Designing a helical minibinder against Paenibacillus rubrerythrin

The target is a rubrerythrin from Paenibacillus, possibly a single domain of the protein. The site is a helical surface where greasy side chains, including leucines, methionines and a tryptophan, lie among polar and charged ones.

Target sequence: MFYRTSEHNGYLPAGELQKAIQGEYEAIRKGRRLQELAPPDHRIYFSRVVEEERQGRLAELTRIYYEHTGCYPVFSKVETPRAYVTGLKATVDDALEAAWNYSDLMLTATDPKVQKLMLRAMNSEMRWVSRLQFLYSNYFHENGDMKHKGTIGIADKQLPS

Starting binder, 93 residues: DIIEMLERIVRWARRKLRRSSRWFERKFGGGGGDSITARILEVALRIMRRIVDRIQEILNSSDDEEELERAFRPYMIFFNYQVDFFEYLAGRL

Predicted starting complex, target first:
């Protein structure tokens, strides 16, 4: 009756999966470097996201890609940050773009399991951006203006253990 | 009856998006839009708009009430999360 849906399976085109997979790979590499550059008191905020959340998501996306193409994804070279503050700002931009892209993939996908994965990924990126904004503001206060520090603690409230 | 309920949900979502967008313009439209917080809120609004546009398309695409209700559910969860996120950050300003 039905032929396999291996090429355009009804969830996502393979090219879109490859782009998401590359993005997660890059974020892991950049995140590890950013953690190394971070002040000691900031480092704890990176491990769970980089080594658990992104690794898990990368594995899930890779499994889906392999199931539908028979191939493993190809990774390209990643330039990592050289300085903490500029790296934080760039990582915010990357995470916001990823959230935007995941929102599109969630709306494109037709398989409920894939939609759920895209939703979780998008939410994770937005939580991460809030954490990064907190870290950026905390660093800025140590080197600049000391006002408004109380309103910047959002990341501690939004990210349950 | 289900279709009418979904139409009311879309109208509610549009009102929420419109109100949030107006607040954002008042707060940041005068040139304060380069902050990280402003960029976060802007992306949240863009995502909310994208969802609203898509649920309207879905509503227009079928007469099958069961299919429509099933298709709407993840988008409504997604939209409500974005609204809660937007309002939380906005309320801290």
């Amino acid at each position: 009756m039905f032929y396999r849906t291996s090429e355009h399976n009804g969830y996502l085109p393979a090219g879109e999966l490859q782009k998401a997979i590359q993005g997660e790979y890059e974020a892991i590499r950049k995140g590890r470097r950013l953690q190394e550059l971070a002040p000691p008191d900031h480092r704890i905020y990176f491990s769970r996201v980089v080594e658990e959340e992104r690794q898990g998501r990368l594995a899930e996306l890779t499994r889906i890609y392999y199931e539908h193409t028979g191939c493993y994804p190809v990774f390209s070279k990643v330039e990592t940050p050289r300085a903490y503050v500029t790296g934080l700002k760039a990582t915010v931009d990357d995470a916001l773009e990823a959230a935007w892209n995941y929102s599109d993939l969630m709306l494109t996908a037709t398989d409920p399991k894939v939609q759920k994965l895209m939703l979780r990924a998008m939410n994770s990126e937005m939580r991460w951006v809030s954490r990064l904004q907190f870290l950026y503001s905390n660093y800025f206060h140590e080197n600049g203006d000391m006002k408004h520090k109380g309103t910047i603690g959002i990341a501690d409230k939004q990210l349950p253990s | 009856d289900i279709i009418e309920m979904l139409e009311r949900i879309v109208r509610w979502a549009r009102r929420k998006l419109r109100r949030s967008s107006r607040w954002f313009e008042r707060k940041f439209g005068g040139g304060g839009g380069d902050s990280i917080t402003a960029r976060i809120l802007e992306v949240a609004l863009r995502i909310m708009r994208r969802i609203v546009d898509r649920i309207q398309e879905i509503l227009n695409s079928s007469d099958d009430e069961e299919e429509l209700e099933r298709a709407f559910r993840p988008y409504m969860i997604f939209f409500n999360y974005q609204v809660d996120f937007f309002e939380y950050l906005a309320g801290r300003l």

The binder meets the site with its second and third helices. All structures and effects on binding here come from computer prediction, not measurement. Each trial makes substitutions in the parent sequence, meaning the best design so far, and is compared with it.

The first trial is R54K/Y88L, and predicted affinity falls sharply. Binder Lys54 rests on target Leu107 as the arginine did, but Leu88 loses the tyrosine's contact with target Ile154. The shorter side chain may not reach, though the paired substitutions leave the cause open.

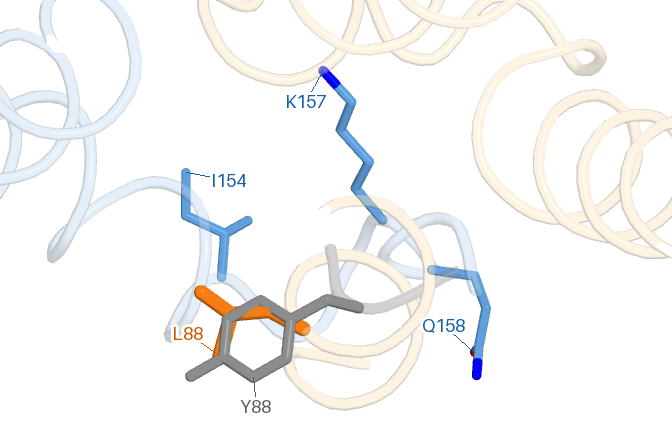
Y88L near target Ile154, Lys157 and Gln158, with the old side chain gray, the new one orange and target residues blue. Only one of the repeated predictions is pictured each time, with dashes for its possible hydrogen bonds; some don't hold up in repeat predictions, and the text doesn't count them.

Next, I47L/Y75L raises predicted affinity and becomes the parent sequence. On the binder's second helix, Ile47 lay against target Ala99, Ser103 and Met122, whereas Leu47 meets Trp100 and Met126. On the third helix, Leu75 keeps the tyrosine's contact with target Met106 but leaves Leu107. Leucine branches farther from the backbone than isoleucine, which may suit those large hydrophobic neighbours, but either substitution could be responsible.

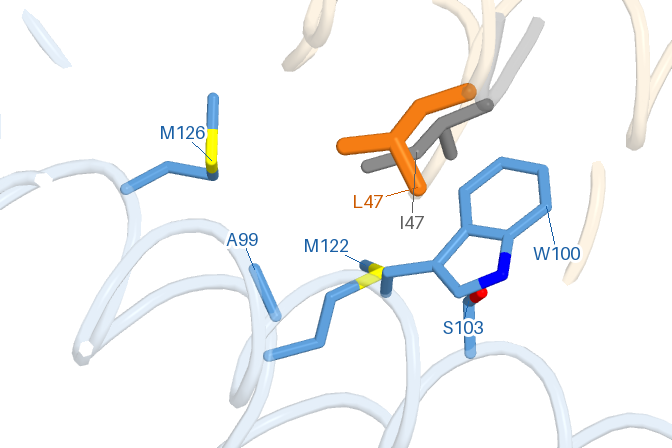
I47L among target Ala99, Trp100, Ser103, Met122 and Met126.

With R46W/F85S, predicted affinity falls. Binder Trp46 lies on target Trp100, as the arginine did. Binder Phe85 covered target Met126, Ser130 and Leu159, while the small, polar serine only grazes Ser130. Lost hydrophobic cover is a plausible cost.

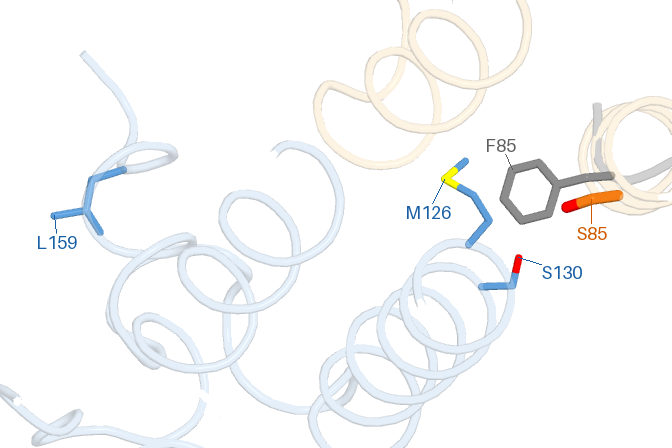
F85S beside target Met126, Ser130 and Leu159.

S62I/R70D brings a rise in predicted affinity and is carried forward. Binder position 62, in a loop, has no lasting target contact before or after. Asp70, on the third helix, just brushes target Lys116, where a negative charge may be more welcome than arginine. The binder also shifts, bringing its Pro74 and Leu75 onto target Leu119 while giving up some hydrogen bonds, so the benefit could be indirect.

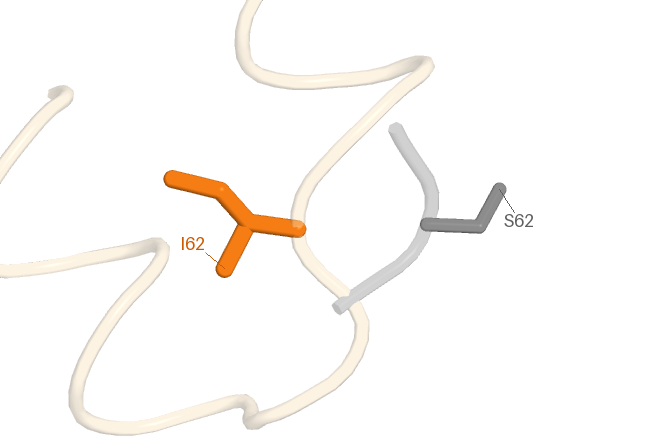
S62I, with the old binder laid onto the new pose and no target residue close enough to draw.

For I36W/I40G, the predicted loss of affinity is large. Binder Trp36 keeps the isoleucine's contacts with target Lys89, Val92 and Tyr136, adding hydrogen bonds to Asp93 and the Lys89 backbone. Glycine, however, removes the binder side chain that sat among target Val92, Leu96, Val129 and Gln133, and the pose moves. That likely leaves a hollow, and glycine also tends to weaken helices.

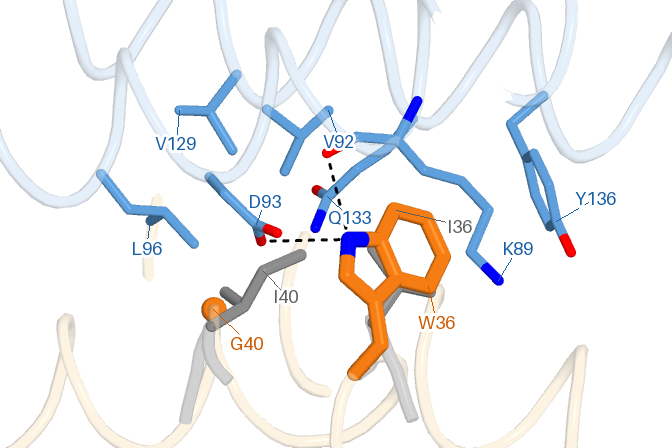
I36W/I40G with target Lys89, Val92, Asp93, Leu96, Val129, Gln133 and Tyr136.

R8K/F85L also lowers predicted affinity steeply. Binder position 8, on the first helix, has no stable target contact either way. Leu85 merely skims target Gln133, where the phenylalanine lay across Met126, Val129, Ser130 and Ile154. The binder shifts and loses its hold on target Leu119. Being hydrophobic is apparently not enough at position 85.

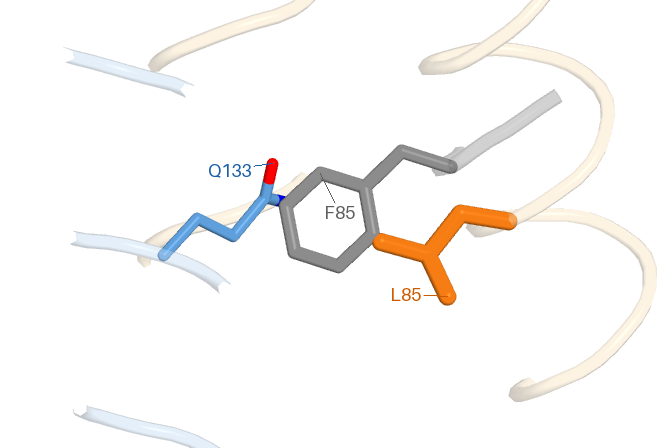
F85L near target Gln133, with the old binder laid onto the new pose.

Predicted affinity drops with I40Y/R46F. Binder Tyr40 keeps target Val129 and Gln133 and reaches Met126, but leaves Val92 and Leu96. Binder Phe46 still meets target Trp100, although Leu47 and Arg50 no longer do. The tyrosine may fit poorly in the isoleucine's space, but its effect cannot be separated from that of Phe46.

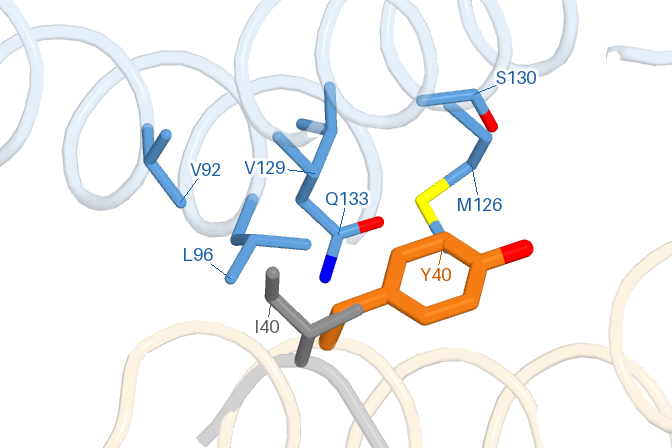
I40Y among target Val92, Leu96, Met126, Val129, Ser130 and Gln133.

Y81F/Q82L improves predicted affinity and joins the parent sequence. Both positions are on the binder's third helix and keep their partners: target Met126 and Arg127 for Phe81, and Met126 for Leu82. The contacts alone don't explain the gain. Removing a hydroxyl and an amide may make it cheaper to shed water around the greasy methionine.

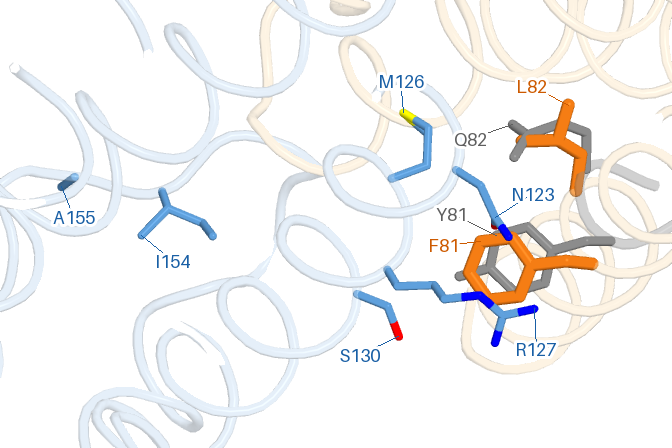
Y81F/Q82L near target Asn123, Met126, Arg127 and Ser130.

Then comes I40V/L75F, with a steep fall in predicted affinity. Binder Val40 is only one carbon smaller than isoleucine, yet it keeps just target Val129, losing Val92, Leu96 and Gln133. Binder Phe75 meets target Met106 and Leu119 as leucine did. Underfilling at position 40 is the visible change, though the ring at 75 could also cost something.

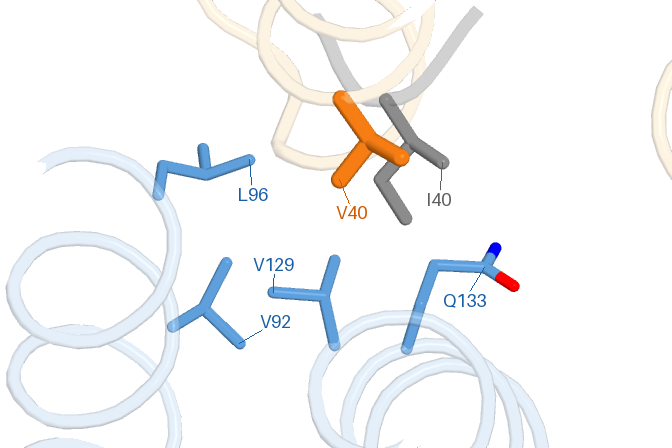
I40V with target Val92, Leu96, Val129 and Gln133.

I36M/F85R leaves predicted affinity about the same, and the parent sequence stays. Binder Met36 retains target Lys89, Val92 and Tyr136 and adds Gln133. Binder Arg85 only glances off target Ser130, giving up the ring's packing on Met126 and Val129. The contacts don't explain why this is tolerated when the serine and leucine variants fared worse, and it shows that the ring is not indispensable.

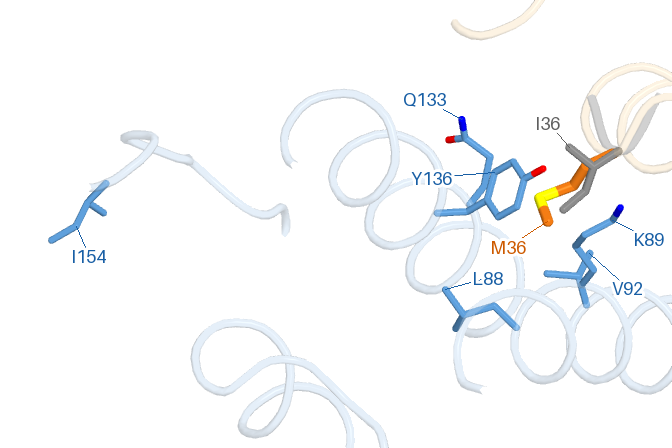
I36M near target Lys89, Val92, Gln133 and Tyr136.

Under L75G/R92F, predicted affinity declines. Binder Gly75 has no side chain to place against target Met106 and Leu119, and binder position 92 has no consistent target contact as either residue. The pose shifts, and binder Arg50 loses its salt bridge to target Asp104. The leucine probably helps seat the third helix.

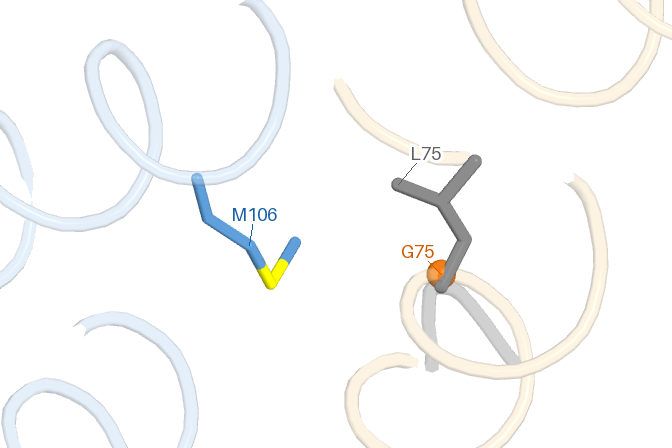
L75G near target Met106, with the old binder laid onto the new pose.

R50Y/D70L sends predicted affinity far down. Binder Arg50 lay along target Trp100 and Leu107, hydrogen bonded to Ser103 and paired its charge with Asp104. Tyrosine keeps the packing and hydrogen bonds to Asp104, but loses the Ser103 bond and cannot form a salt bridge. Position 70 has no firm target contact either way, although the substitution removes an aspartate that arrived with an earlier gain. The pose moves, and either lost charge may matter.

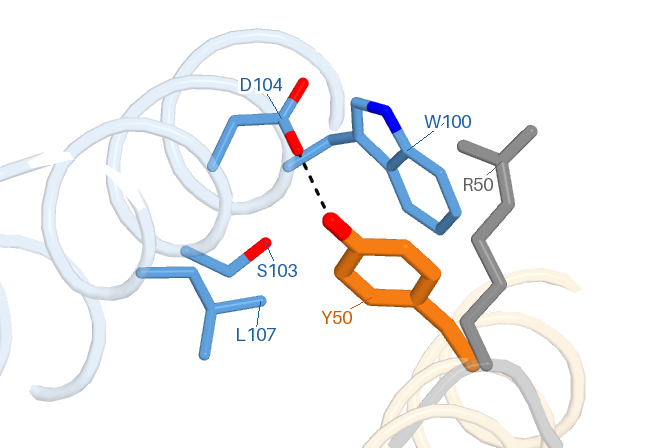
R50Y among target Trp100, Ser103, Asp104 and Leu107, with the old binder laid onto the new pose.

The outcome of G32F/I51W is lower predicted affinity. Binder loop position 32 stays clear of lasting target contact. Binder Ile51 hardly reached the target, whereas Trp51 presses on Ser103, Met106, Leu107 and Met122. Meanwhile binder Ile40, Leu47 and Pro74 lose target Leu96, Ala99 and Leu119, respectively. The bulky ring may gain its contacts at the expense of the surrounding fit.

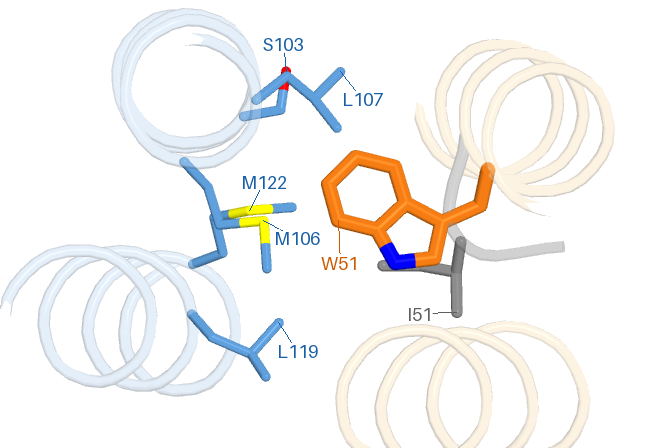
I51W with target Ser103, Met106, Leu107, Leu119 and Met122.

Predicted affinity plunges with L47Q/L75F. The variant cannot be placed on the target with confidence, so its contacts are unknown. Glutamine brings a polar amide to where binder Leu47 met target Ala99, Trp100 and Met126, a plausible penalty. Phe75, replacing the leucine on target Met106 and Leu119, has now appeared in two large losses and may share the blame.

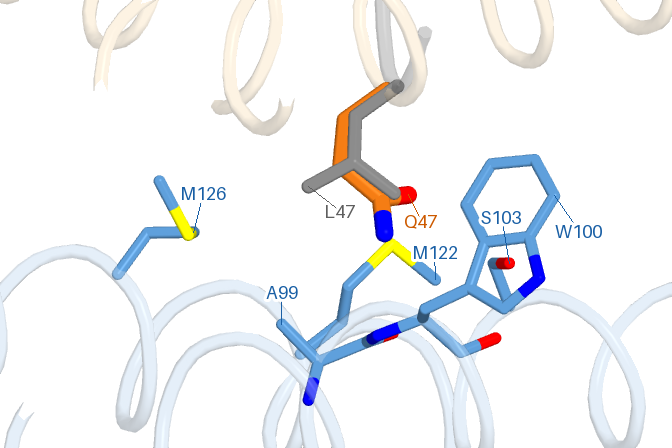
L47Q near target Ala99, Trp100 and Met126, with the variant laid onto the earlier design's pose.

With I36M/R54D, predicted affinity is essentially unchanged, and the parent sequence is retained. Binder Met36 meets target Lys89, Val92 and Tyr136 just as isoleucine does. Binder Arg54 only brushed target Leu107 and Gln115, and Asp54 only brushes Met106, so this position seems too peripheral in this pose for a charge reversal to matter.

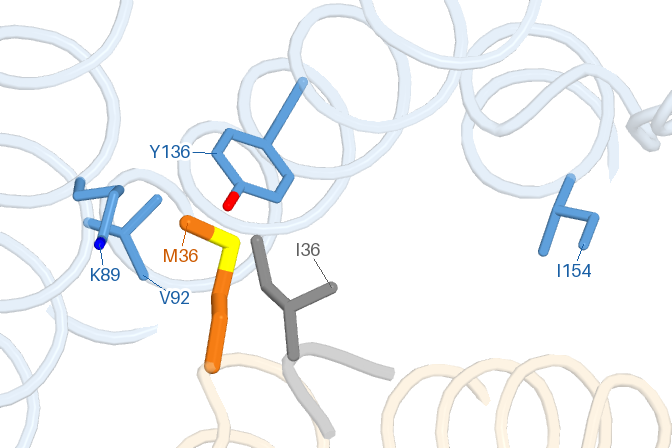
I36M with target Lys89, Val92, Tyr136 and Ile154.

The best design overall carries I47L/Y75L, S62I/R70D and Y81F/Q82L. Its predicted affinity is far above the starting binder's, and its interface is modelled with confidence.

Final sequence: DIIEMLERIVRWARRKLRRSSRWFERKFGGGGGDSITARILEVALRLMRRIVDRIQEILNSIDDEEELEDAFRPLMIFFNFLVDFFEYLAGRL

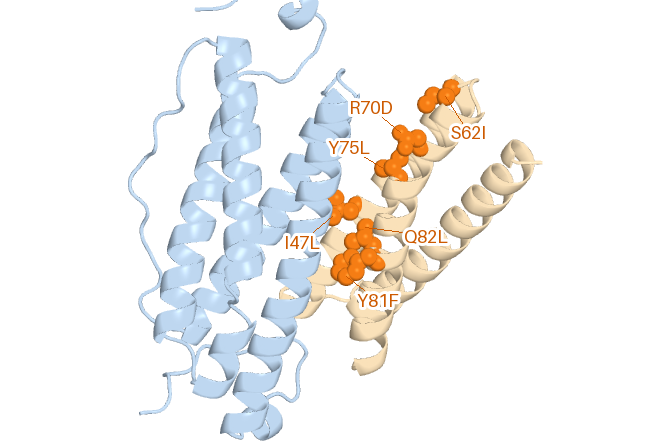
The final complex, with the target pale blue, the binder pale orange and side chains that differ from the start as orange spheres.

The predictions favor closely fitted hydrophobic side chains along both binding helices, though no substitution was tested alone. On the second helix, binder position 40 does best as isoleucine among target Val92, Leu96, Val129 and Gln133, with both smaller and larger replacements appearing in losses. Position 47 favors leucine against target Ala99, Trp100 and Met126, while 36 accepts isoleucine or methionine. Arginines complete this face: binder Arg39 pairs with target Asp93, Arg46 lies on Trp100, and Arg50 combines packing with bonds to Ser103 and Asp104.

On the third helix, the predictions favor binder Leu75 on target Met106 and Leu119, and a nonpolar cluster of Phe78, Phe81, Leu82 and Phe85 around target Met126. Aspartate at binder position 70 is worth keeping, although its role is uncertain. The predictions argue against glycine at 40 or 75, a polar residue at 47, serine or leucine at 85, and replacing Arg50 with tyrosine. Extra bulk also calls for caution, since no variant with a new aromatic ring at 36, 40, 46, 51 or 75 improves predicted affinity, even where the ring adds contacts.